The target was the ribonuclease VapC.

Target sequence: MITLDTSALFALLNRKDPDHGRVKALLLFDPGPYLVPMGILAEIAYLVERRLGLAALEALLQDLEAGAFSLECGEKDLPRVRALVTRYRDLPLGLADAAVVAVAERSGGLVLSLDRHFHVVAEEGTIRVLP

Starting binder sequence: SGPAEREIRRLLRIADDPRLSRSERLAVFEQIVALVENHGISHALKARVRNNLRKHGFPSAFLRYNDFYKDAAAAQ

Predicted structure:
Amino acid sequence: MITLDTSALFALLNRKDPDHGRVKALLLFDPGPYLVPMGILAEIAYLVERRLGLAALEALLQDLEAGAFSLECGEKDLPRVRALVTRYRDLPLGLADAAVVAVAERSGGLVLSLDRHFHVVAEEGTIRVLP
Amino acid sequence: SGPAEREIRRLLRIADDPRLSRSERLAVFEQIVALVENHGISHALKARVRNNLRKHGFPSAFLRYNDFYKDAAAAQ
């Protein structure tokens, strides 16, 4: 199983992204589940609609409804999310990124992301960052 | 591309086999996606592949979204 952040999910959805092929290939070799924290949902929805259009957002919503991604509510992750945001305030690690870390830590430790911030968090040994 | 489209249709029937594991089904879809991306495939067959991916709980984005979005934008 792999937890996706906004950058990885957006790269999957946008074939013009220079990392599209690399992200897709990784997911094609992992049968899932593909975890999407609820903490990134507003962010990815905004980016998809603004940059790819409403039809792309509708396709993403259909995929989510069909179970192509596992939406992770993460309400019980909030103590860990707060600890992460506090610990990495100077990075900074935002709420969405902290939610990704928390989901991954309880779900096999794998994060698919193109954001270098996660490599700093990975130094704790609780997650590994792909690619 | 007639031969590639025939092979995609055959693989789609294999992907629908309820006896496949999720890993086996994903491997069939990887083959389908590779064929679609390396050949001239009709819009209708591409849409069928996306629908079949979604039916089996895989991201339809495994088949390049931008071709899909261009078609959807043209329809509006």

All structures and binding effects described here were predicted by computation, and none was measured experimentally.

The first mutant carried F68V in helix 4 of the binder, where Phe68 had rested against target Ala59. The prediction marked it as a probably better binder than the starting design, and it became the incumbent, the design on which further substitutions were made. Val68 only grazed target Ala55, and binder Phe62 lost a backbone hydrogen bond to target Lys24. A smaller side chain may have fitted more easily against this alanine-rich target helix, although the contacts did not explain the gain.

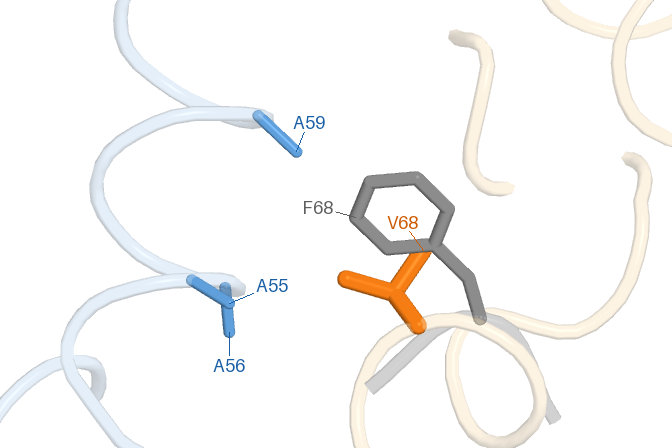
The F68V site with target Ala55, Ala56 and Ala59, showing the old side chain in gray, the new one in orange and target residues in blue. The close-ups each come from a single predicted structure, whose polar contacts are dashed; the description keeps to bonds found in a majority of the models.

R64P replaced a binder loop arginine that had lain against target Arg15, bringing two positive charges together. With this substitution, predicted binding improved, and the proline was retained. Pro64 packed against target Arg15 and His20. Relief of charge repulsion was a likely reason, since the contact with Arg15 was now made by an uncharged residue.

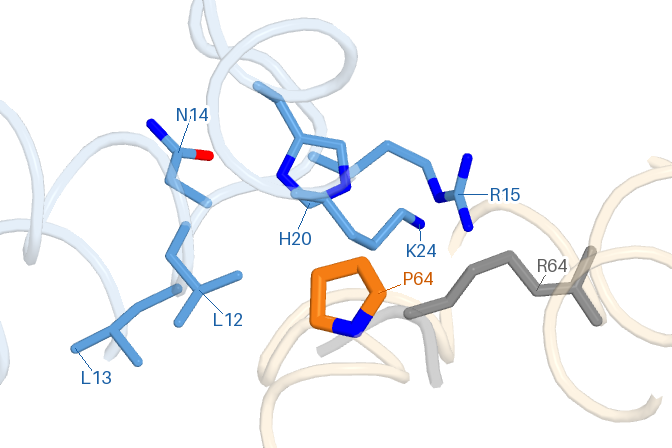
R64P beside target Arg15, His20 and their neighbours.

The double mutant E30R/E37D altered binder helix 2, where Glu30 had contacted target Leu28 and Glu37 had formed a salt bridge with target Lys24. Grafting the pair onto the incumbent improved its modelled grip, and both substitutions were carried forward. Arg30 hydrogen-bonded to the backbone of target Leu28 and lay against Leu28 and Phe29, while Asp37 paired with both target Arg15 and Lys24. Binder Leu26, Val33 and Phe58 also gained contacts with target Phe29, Leu28 and Tyr34, respectively. Closer packing and additional charge pairing may both have helped, but neither substitution could be credited alone.

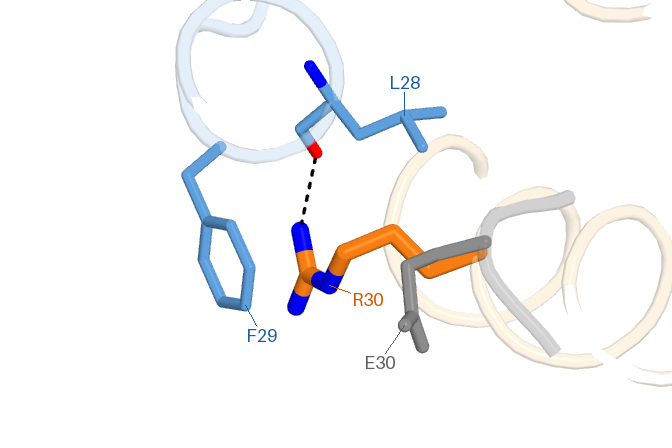
E30R with target Leu28 and Phe29.

F62W enlarged binder loop residue Phe62, which had sat against target Leu27, Leu28 and Tyr34 and, in the incumbent, again made a backbone hydrogen bond to Lys24. Judged against the incumbent, the mutant showed diminished predicted binding and was set aside. Trp62 kept those contacts and also reached target Leu12, but binder Val33 and Phe58 lost their packing on Leu28 and Tyr34. The bulkier indole probably held neighbouring parts of the binder away from this hydrophobic patch.

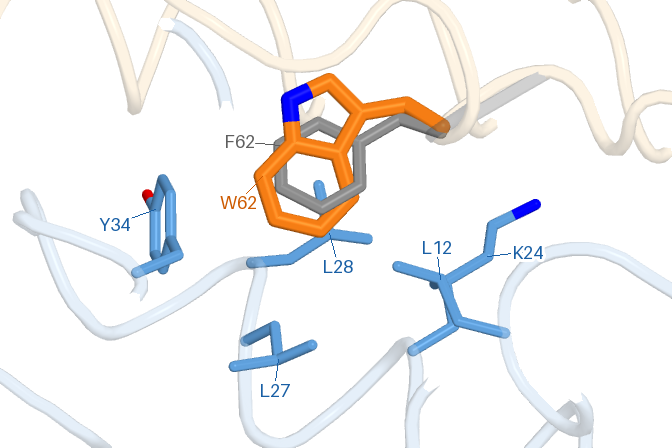
F62W among target Leu12, Lys24, Leu27, Leu28 and Tyr34.

D37Y put an aromatic ring in place of the helix 2 carboxylate that had bridged target Arg15 and Lys24. Owing to this substitution, the modelled complex weakened, so the binder kept Asp37. Tyr37 leaned on both basic residues and hydrogen-bonded to target His20, while binder Val33 lost its packing and Phe62 its backbone hydrogen bond. The new contacts apparently could not compensate for removing a negative charge from beside two positive ones.

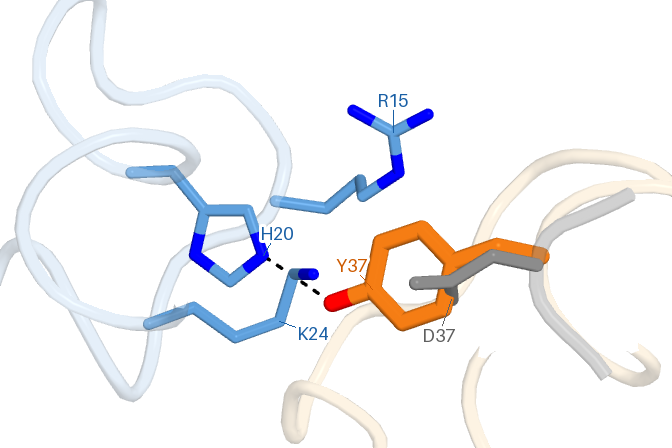
D37Y facing target Arg15, His20 and Lys24.

G57K added a long, charged side chain at a binder loop position that had only brushed target Gly67 and Ala68. The computed change was probably neutral, and the incumbent stood. Lys57 made glancing contact with target Ala66, Gly67 and Ala68, and binder Phe62 no longer packed against target Tyr34. With no acidic partner among its contacts, the lysine presumably had little to contribute.

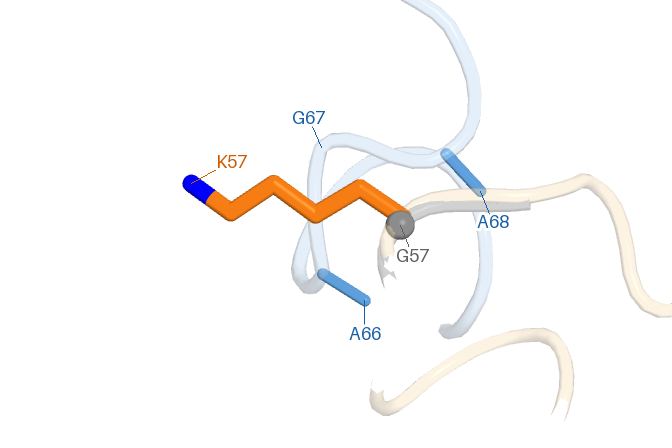
G57K near target Ala66, Gly67 and Ala68.

R54N shortened a residue in binder helix 3 that had formed a salt bridge with target Asp63 and lain along Gln62 and Ala66. In this case, predicted binding stayed where it was, and the substitution was not adopted. Asn54 hydrogen-bonded to Asp63 and still touched Ala66, suggesting that a neutral polar contact could serve about as well as the ion pair.

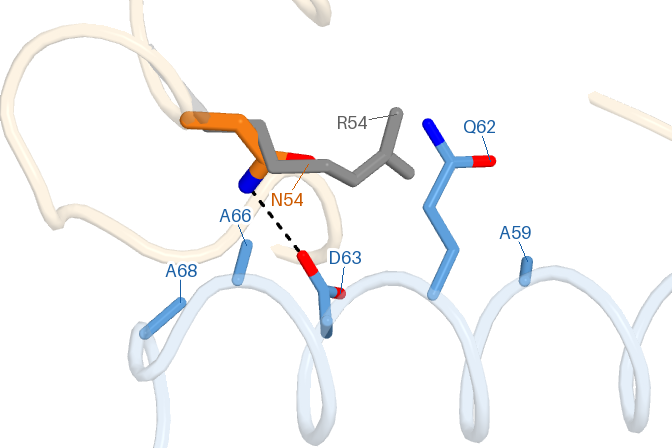
R54N with target Gln62, Asp63, Ala66 and nearby residues.

F58V removed the ring through which this binder loop residue had met target Tyr34. Introducing it into the incumbent loosened the predicted hold on the target, and Phe58 was kept. Val58 barely reached target Asp63 and Ala68, and binder Leu26 lost its contacts with target Leu28, Phe29 and Asp30. The phenylalanine therefore seemed both to contact the target directly and to help seat helix 2.

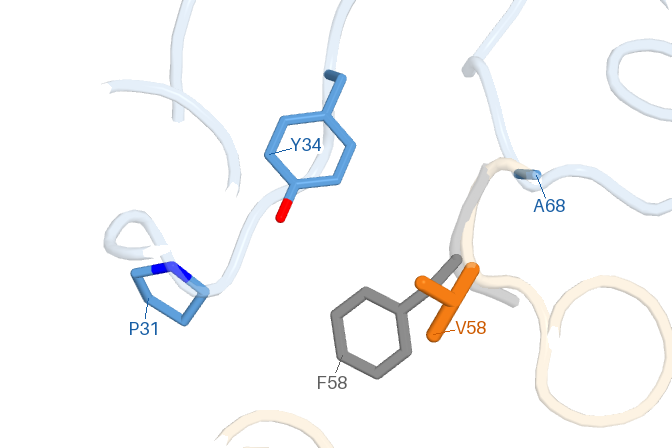
F58V beside target Pro31, Tyr34 and Ala68.

Y69A truncated a tyrosine in binder helix 4 that had touched target Leu52 in the starting design but had no persistent target contact in the incumbent. Relative to the incumbent, it conferred improved predicted binding and was carried forward. Ala69 lightly touched target Ala55, binder Ala61 gained packing against target Phe69, and binder Asn66 lost its packing against target Asn14. Removing a bulky, unengaged ring may have let the adjacent loop settle differently, though these small changes gave no firm explanation.

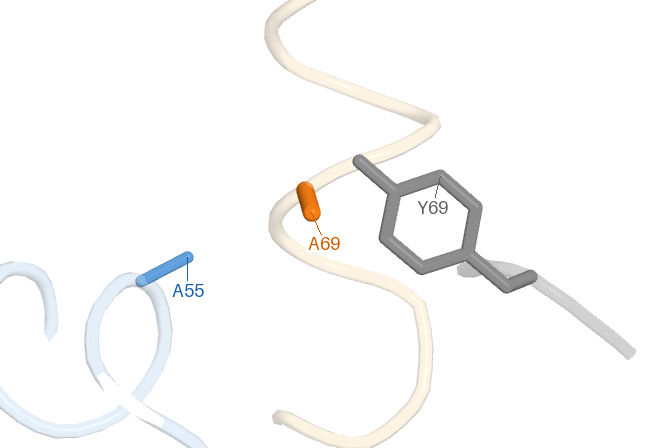
Y69A near target Ala55, with the old binder superposed on the new pose.

F62D introduced a charge where the binder's phenyl ring had contacted target Leu27, Leu28 and Tyr34. As a result, the complex was predicted to weaken, and the mutant was discarded. Asp62 retained the backbone hydrogen bond to target Lys24 but packed only against Leu28. Among several shifts elsewhere, binder Phe58 and Ala61 parted from target Tyr34 and Phe69. A carboxylate is costly to desolvate against a nonpolar surface, and together with F62W this result suggested that the site suited a hydrophobic group of about phenylalanine's size.

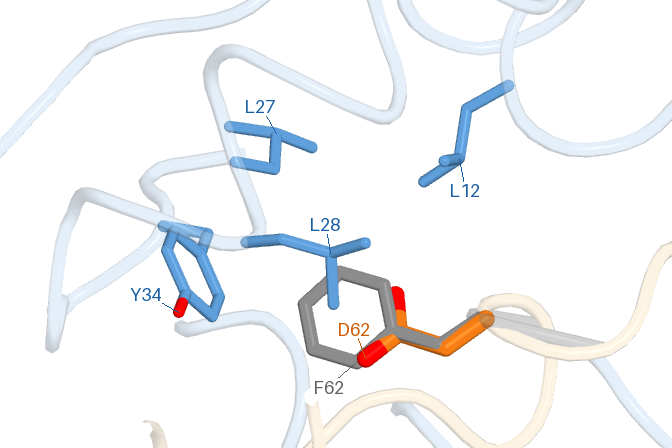
F62D among target Leu12, Leu27, Leu28 and Tyr34.

P64G exchanged the binder's loop proline, which had rested on target Arg15 and His20, for the most flexible residue. The prediction indicated a probably neutral change, and Pro64 remained. Gly64 only skimmed target Leu12, Leu13, Arg15 and His20, while the loop lost two hydrogen bonds to the target and gained another. Because glycine served about as well as proline, the earlier gain from R64P more likely came from removing arginine than from stiffening the loop.

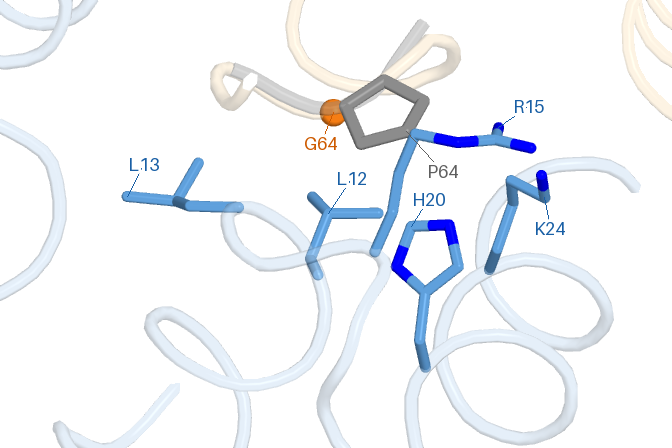
P64G with target Leu12, Leu13, Arg15, His20 and Lys24.

G57M placed a hydrophobic side chain at the binder glycine that had lightly contacted target Gly67 and Ala68. For this mutant, computed binding was essentially unchanged, so glycine was kept. Met57 packed against Gly67 and binder Val68 gained a contact with target Ala56, but binder Ala61 and Phe62 lost theirs with target Phe69 and Tyr34. Like lysine, methionine seemed to be tolerated here without offering any net benefit.

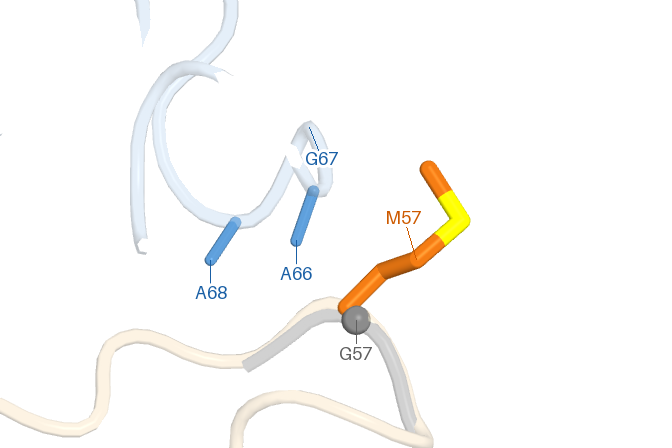
G57M alongside target Ala66, Gly67 and Ala68.

N66Y replaced a binder loop asparagine that had hydrogen-bonded to target Asn14 and to the backbone of Arg15, while also packing against that arginine. Placing it on the incumbent slackened the modelled grip, and it was not retained. Tyr66 preserved only the packing against Arg15. The short amide probably matched the polar groups of this target loop in a way that the much longer phenol could not.

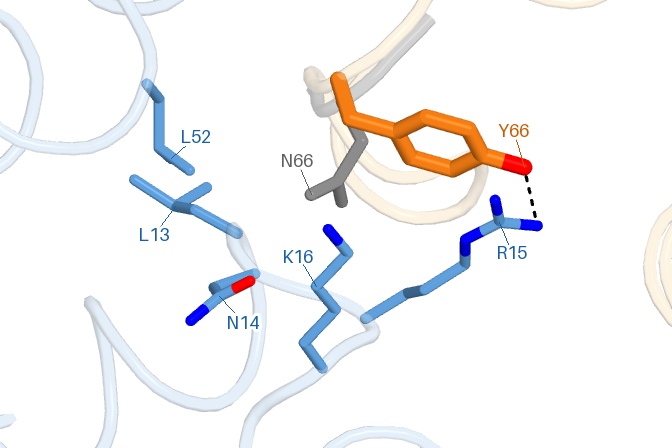
N66Y with target Asn14, Arg15 and surrounding residues.

R30V removed the helix 2 arginine that had bonded to the backbone of target Leu28 and covered Leu28 and Phe29. Compared with the incumbent, it conferred no appreciable change in predicted binding, and the binder kept Arg30. Val30 contacted only Leu28, and binder Leu26 and Val33 lost some packing. The arginine's charge and hydrogen bond thus appeared dispensable, although this left open whether the earlier double mutant had benefited from losing Glu30, gaining Asp37 or both.

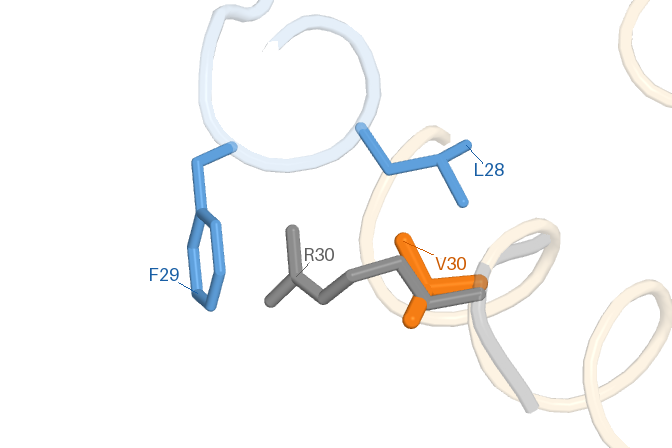
R30V next to target Leu28 and Phe29.

R54N was then made in the background containing Y69A, where binder Arg54 still paired with target Asp63 and touched Gln62 and Ala66. With the substitution, the modelled complex held about as well as before, and the incumbent was unchanged. Asn54 hydrogen-bonded to Asp63, as did the backbone of binder Ala61, and binder Val68 reached target Ala56. Again, the salt bridge seemed replaceable.

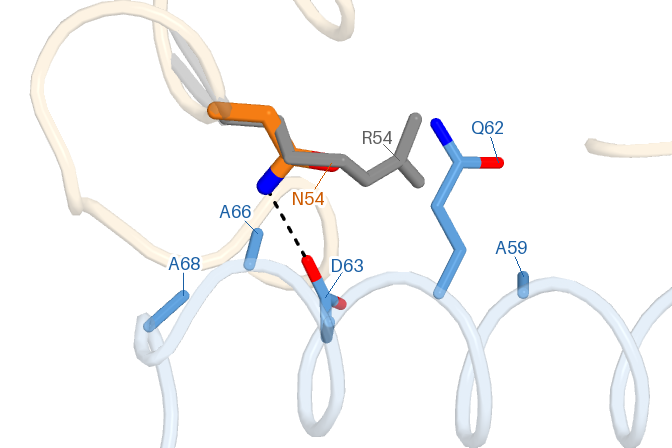
R54N with target Ala59, Gln62, Asp63, Ala66 and Ala68.

G40D added a negative charge at a binder loop position that had made no lasting contact with the target. It was predicted to be a probably neutral change and was not taken forward. Asp40 likewise found no steady partner on the target, which plausibly accounted for the lack of effect.

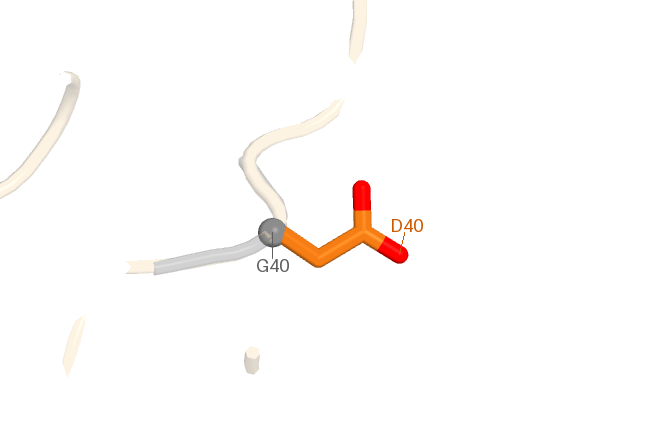
G40D, with no target residue close enough to be drawn.

R54K kept the positive charge of the helix 3 arginine that had engaged target Asp63, Gln62 and Ala66. When it came to predicted binding, the mutant stayed level with the incumbent, and Arg54 was retained. Lys54 hydrogen-bonded to target Gln62 and made no salt bridge with Asp63. The similar showing of arginine, asparagine and lysine suggested that no particular one of their contacts was essential.

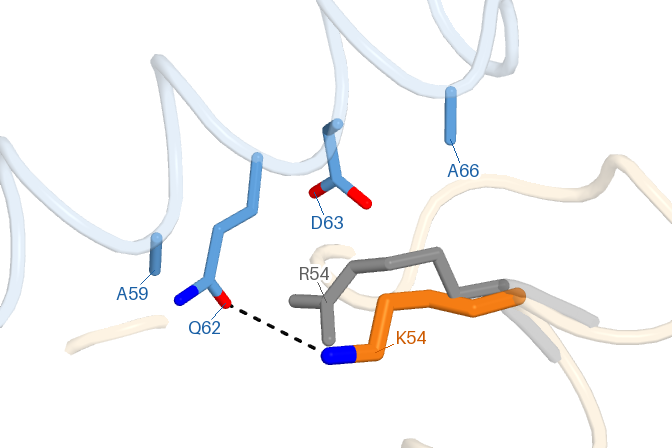
R54K near target Ala59, Gln62, Asp63 and Ala66.

The best design overall was E30R/E37D/R64P/F68V/Y69A. It was predicted to bind far better than the starting design, and its interface was modelled with confidence.

Final binder sequence: SGPAEREIRRLLRIADDPRLSRSERLAVFRQIVALVDNHGISHALKARVRNNLRKHGFPSAFLPYNDVAKDAAAAQ

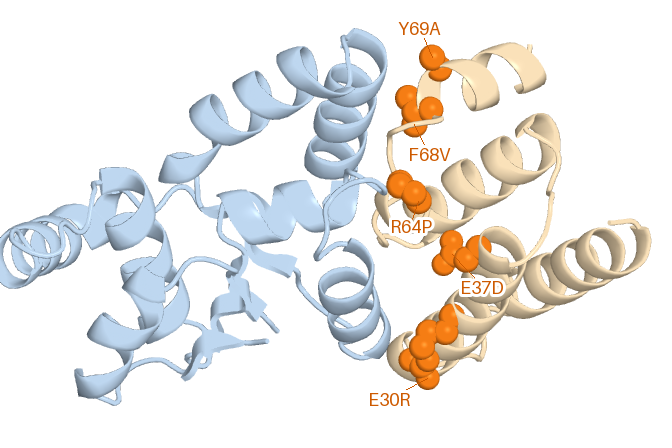
The final complex, with the target in pale blue, the binder in pale orange and side chains that differ from the start as orange spheres.

Much of the final interface was carried by the binder loop from Phe58 to Asp67. Its Phe58, Pro59, Ala61 and Phe62 covered a hydrophobic target surface that included Leu12, Leu27, Leu28, Tyr34 and Phe69. Binder Ser60 and Tyr65 hydrogen-bonded to target Asp63, with Tyr65 also packing against Leu13, Ala56, Ala59 and Leu60, while binder Asn66 and Asp67 engaged target Arg15. From helix 2, binder Arg22, Leu26, Arg30 and Val33 lined the target segment from Leu28 to Pro31, and Asp37 paired with target Lys24. Several of these binder positions, including 59, 60 and 65, were never varied, so their importance was inferred from structure alone.

Taken together, the predictions favored a binder with phenylalanine at positions 58 and 62, a short hydrogen-bonding amide at 66, and an acidic residue at 37 facing the target's basic patch. They also favored a compact, uncharged residue at 64 and small nonpolar side chains at 68 and 69, whereas positions 30, 40, 54 and 57 tolerated the single substitutions tried. They disfavored a positive charge beside target Arg15, either extra bulk or a carboxylate at 62, loss of the ring at 58, and tyrosine in place of the short polar side chains at 37 and 66.